Q: How does a small protein grip a surface that mixes oily helix faces, which need covering, with polar loops, which need hydrogen-bond partners once water is displaced? That is the problem posed by this site on a Bacillaceae glycosyltransferase.

The target sequence is: MIFVILGTQRFPMNRVIDEIDSLIEKGFLKREEVIIQNGYSKDSKYSTCYQMIGEEKFDDLLSRSNLIITHGGTSSIIKALRSNKKTIIVPRKAVFAEHVDDHQKEICEIFKNEGFAEVIEDIKELEDVIKRVQCNKYNELNLSNQLPNYILNNVLGIN

The starting minibinder, 64 residues long, is: MLQERLDLAAAYELLGGKYPDLEVYLKENEETGDLTLVIYRKSEKRRYFIHYSAKEETFVIYVQ

A: The binder lays its first helix and a four-stranded sheet against the target's helices, and a loop reaches toward the polar region. All structures here are computed, so every effect on binding is a prediction, not a measurement.

Q: Each mutant changes the binder and is compared with the incumbent, the best design so far. Is L14H beneficial, detrimental or neutral?

A: Neutral, by prediction. In the binder's helix, L14 packs against target N145 and P148. Histidine keeps both contacts and adds a hydrogen bond to N145, but binder E13 loses its salt bridge to target K79, perhaps cancelling the gain. The starting design stays.

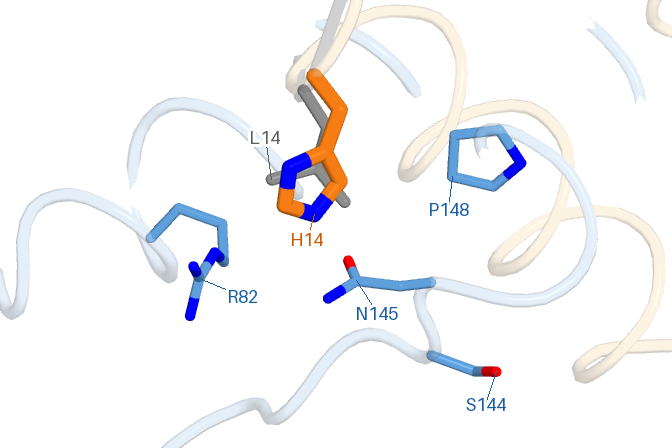
L14H near target R82, N145 and P148, with the old side chain gray, the new one orange and target residues blue. Dashes in these pictures mark polar contacts in a single prediction; a bond that most other predictions lack is treated as absent in the text.

Q: Does Y12K/F59M improve affinity?

A: Yes, predicted affinity improves. In the helix, Y12 rests against target K79, whereas lysine forms a salt bridge with target E55. On the fourth strand, flexible methionine keeps phenylalanine's contact with target L147. The new charge pair is a plausible cause, but neither replacement is tested alone. This mutant becomes the incumbent.

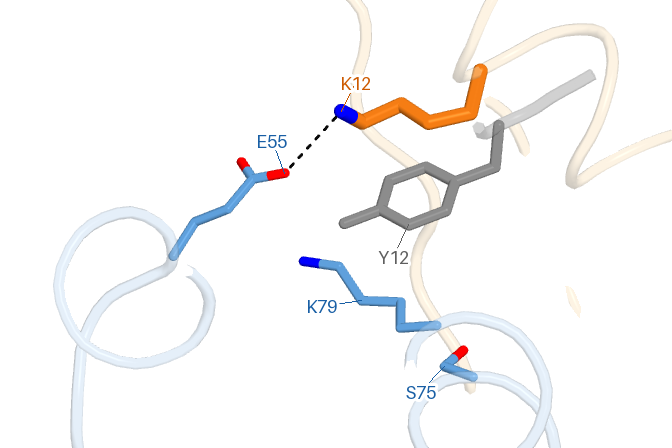
Y12K with target E55, S75 and K79.

Q: If E30N were the only difference from the incumbent, would binding stay the same?

A: No, it is predicted to fall sharply. From the binder's loop, E30 packs against target G7, Q9 and H71 and hydrogen-bonds to T8 and the backbone of T8 and Q9. Shorter, uncharged asparagine bonds to Q9, H99 and H103 but loses G7, T8 and H71, suggesting that it cannot reach as far into the site.

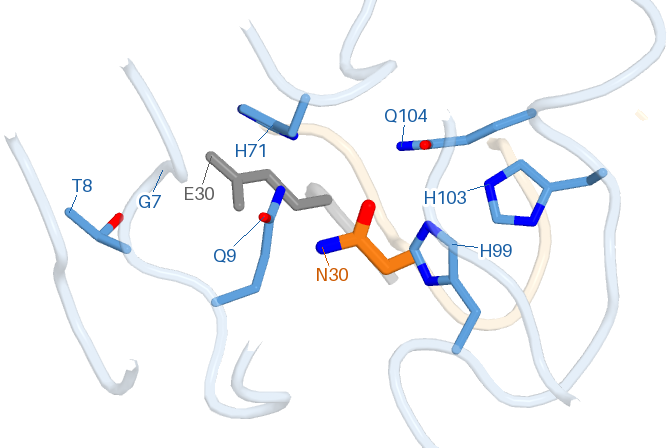
E30N with target G7, T8, Q9, H71, H99 and H103.

Q: Does A9I disrupt association with the target?

A: Yes, severely, according to the model. Both alanine and isoleucine at this helix position touch target I78, so the contacts leave the drop unexplained. A bulky, branched side chain may simply crowd a spot where a methyl group fits.

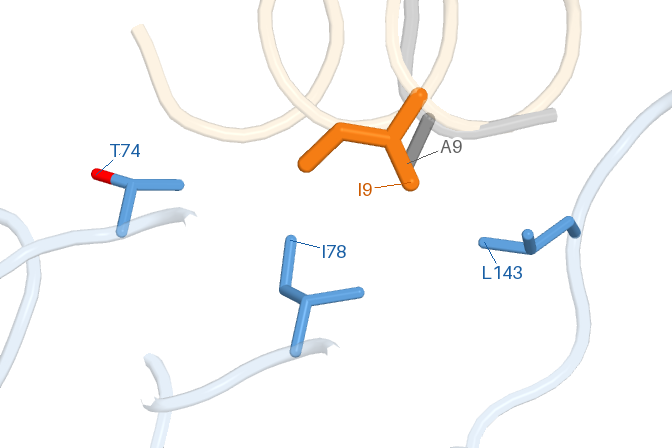
A9I with target T74, I78 and L143.

Q: Which label suits E30T: beneficial, detrimental or neutral?

A: Strongly detrimental, as computed. Threonine gives up glutamate's hydrogen bonds and only grazes target Q9, H99, D101 and H103. Its short side chain probably cannot anchor the loop. Binder K12 also loses its salt bridge to target E55.

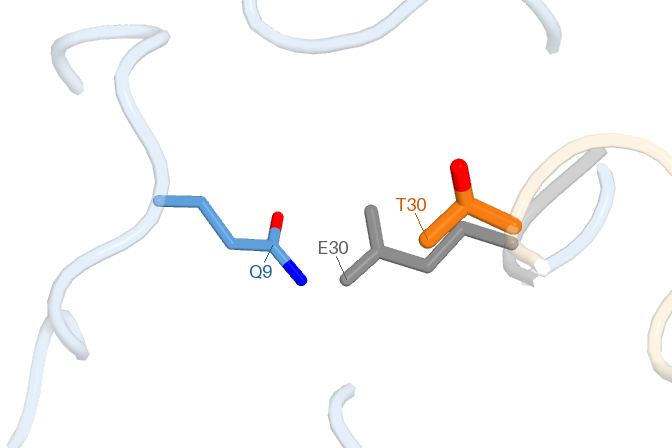
E30T near target Q9, with the old binder overlaid on the new pose.

Q: Is affinity higher with Y48R?

A: No, predicted affinity drops steeply. Y48, on the third strand, lies against target V155 and L156. Arginine still touches both, but it likely suits them poorly, putting a charge where a broad ring covers a hydrophobic patch.

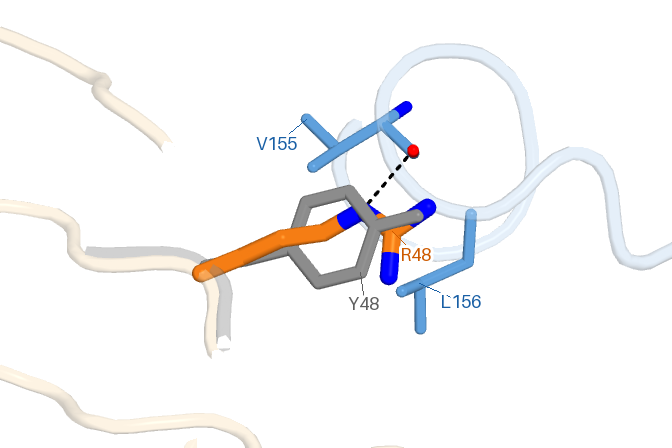
Y48R with target V155 and L156.

Q: With T32D as the only change, does binding hold level?

A: No, it is expected to decrease. Threonine and aspartate at this loop position both merely brush target H103. Some packing shifts along the binder's helix, but the contacts offer no clear cause. The added charge, close to binder E30 and E31, may be unfavorable.

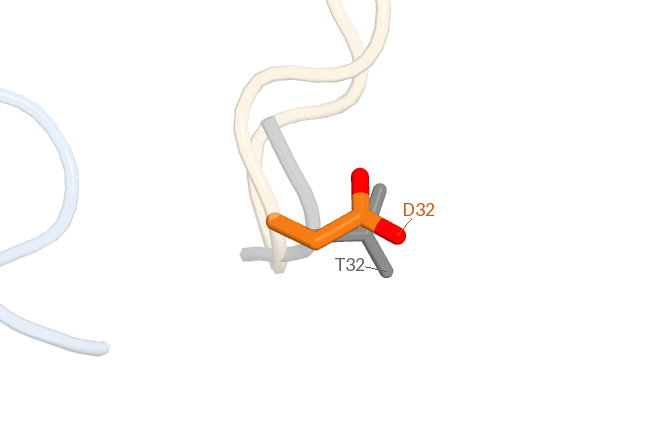
T32D, with the old binder overlaid on the new pose and no target residue close enough to draw.

Q: Does T32S interfere with association?

A: No, modelled association is essentially unaffected. Serine keeps the hydroxyl and the same faint contact with target H103, so threonine's methyl group seems dispensable. The incumbent keeps T32.

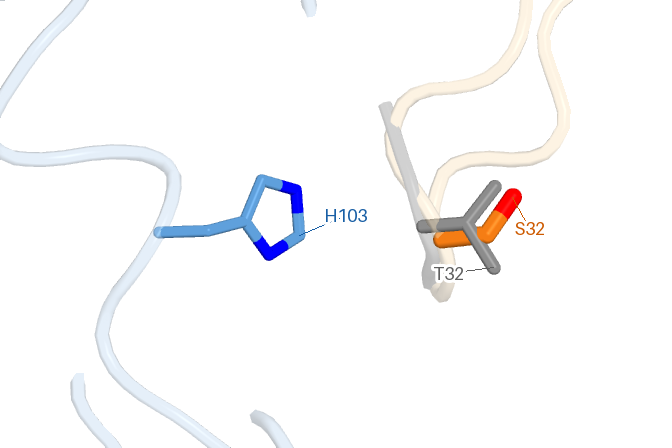
T32S with target H103.

Q: How would you classify E30D?

A: Detrimental in the prediction, though less so than asparagine or threonine. Aspartate retains packing on target Q9 and a backbone hydrogen bond to H99, but loses the bonds to T8 and Q9. It has glutamate's charge and is one carbon shorter, which suggests that both charge and reach matter.

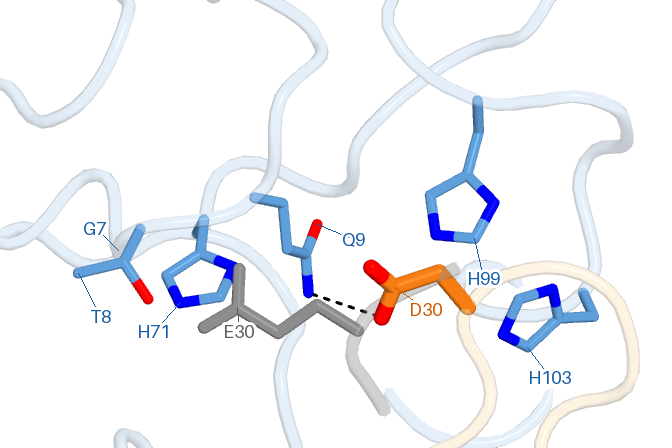
E30D with target G7, T8, Q9, H71 and H99.

Q: Does L14H improve affinity now that the incumbent carries Y12K/F59M?

A: Yes, computed affinity rises. In this background L14 touches only target P148, and histidine adds packing and a hydrogen bond with target N145. No other contact is lost this time, which may explain the different outcome. The incumbent now carries Y12K/L14H/F59M.

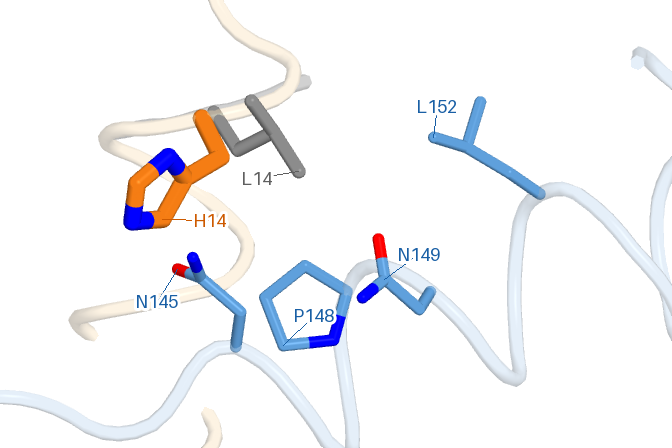
L14H with target N145, P148, N149 and L152.

Q: Would R41V alone leave binding unchanged?

A: No, predicted binding weakens. From the second strand, R41 hydrogen-bonds to the backbone of target L156 and packs against I158. Valine has neither the length nor a side-chain donor, and makes only glancing contact with L156.

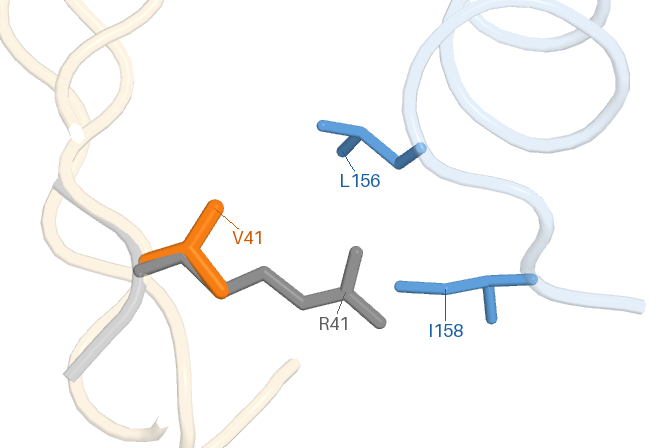
R41V with target L156 and I158.

Q: Is Y48L disruptive?

A: Yes, modelled association suffers, though less than with arginine. Leucine keeps target V155 but loses L156, and binder I39 and I61 also lose contacts with this patch. Hydrophobic character apparently helps, but leucine seems too small to cover what tyrosine does.

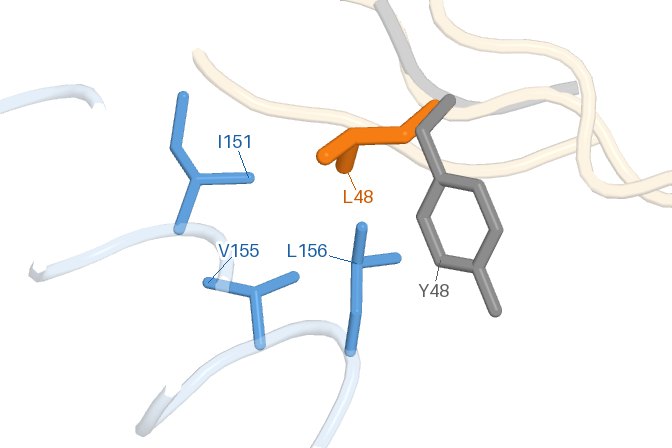
Y48L with target I151, V155 and L156.

Q: Is H14L/Y48L beneficial, detrimental or neutral?

A: Strongly detrimental, by prediction. No reliable pose emerges, so the new contacts cannot be described. The mutant removes both the histidine that bonds to target N145 and the ring covering target V155 and L156. It fares worse than Y48L alone, consistent with H14 contributing.

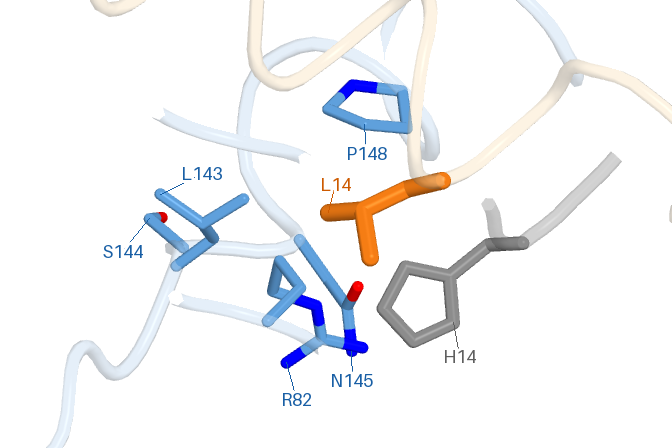
H14L with target L143, S144, N145 and P148.

Q: Does R41E raise affinity?

A: No, predicted affinity falls far, further than with valine. Glutamate makes no lasting target contact. It cannot donate arginine's hydrogen bond to the backbone of target L156, and its negative charge may be repelled by the carbonyl oxygen there.

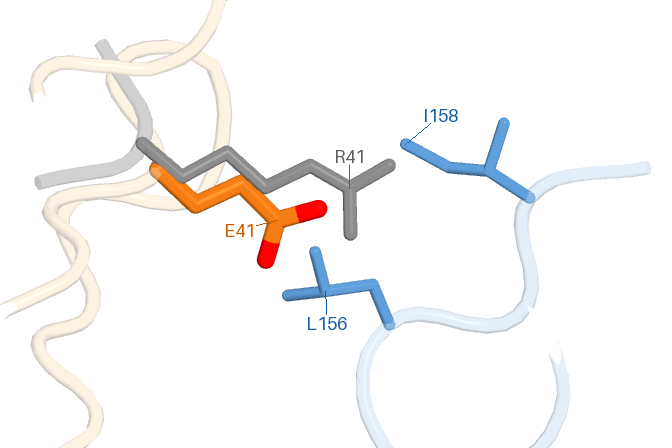
R41E with target L156 and I158.

Q: If only E4P differed from the incumbent, would binding be the same?

A: No, it is predicted to increase. Neither residue has a stable target contact, so any explanation is indirect. Proline can be tolerated in a helix's first turn and might stiffen it, or removing the charge might help. Elsewhere, binder E28 trades packing on target T74 for a hydrogen bond. E4P joins the incumbent.

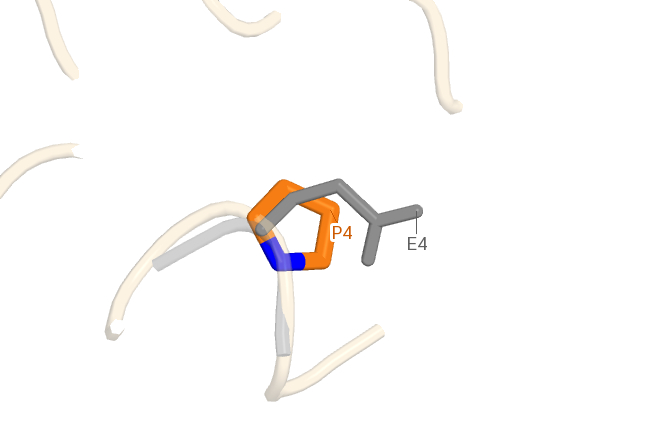
E4P, with no target residue close enough to draw.

Q: Does R5Y/K27E disrupt association?

A: Yes, computed association weakens. In the helix, R5 packs against target T74, and tyrosine touches both T74 and target I107, while binder L2 loses I107. Position 27, on the first strand, makes no persistent target contact with either charge. The ring may displace L2, or the lost positive charges may matter, but the two replacements cannot be separated.

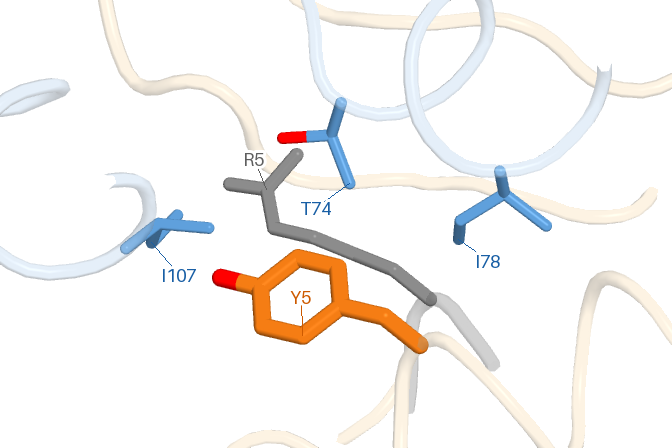
R5Y with target T74, I78 and I107.

Q: Which design is best overall?

A: The one carrying E4P/Y12K/L14H/F59M. It is predicted to bind far better than the start, with a confidently modelled interface.

Its sequence is: MLQPRLDLAAAKEHLGGKYPDLEVYLKENEETGDLTLVIYRKSEKRRYFIHYSAKEETMVIYVQ

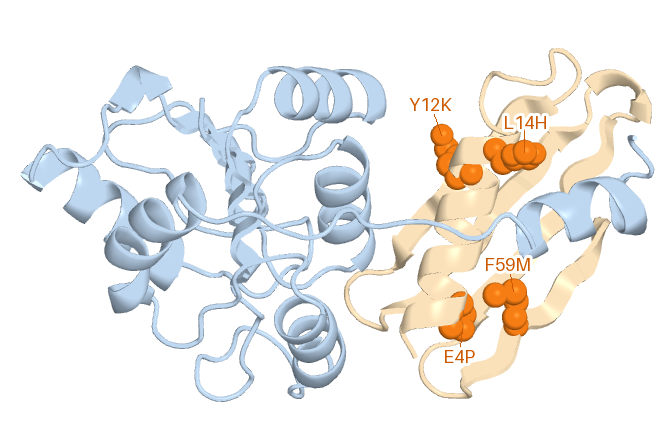
The final complex, with the target pale blue, the binder pale orange and side chains that differ from the start as orange spheres.

Q: What does this target want from a binder?

A: The predictions favor a broad hydrophobic face with well-placed polar groups around it. On the binder's helix, L2 covers target I107, I110 and F111, L6 covers I78, L141 and L143, and L15 meets L152. Position 9 does better with small alanine against target I78. On the sheet, Y48 spans target V155 and L156, supported by binder L22, I39 and I61, while binder M59 meets target L147.

Among polar positions, the models favor full-length glutamate at binder position 30 for target T8 and Q9, and a long donor, arginine, at 41 for the backbone of target L156. The favored design also pairs binder K12 with target E55, places P4 near the helix's start, and rests H14 on target P148, although that histidine's bond to N145 is absent from the final model.

The predictions argue against branched bulk at binder position 9, shorter side chains at 30, aspartate at 32, a short or acidic residue at 41, and a charged or smaller replacement for the ring at 48.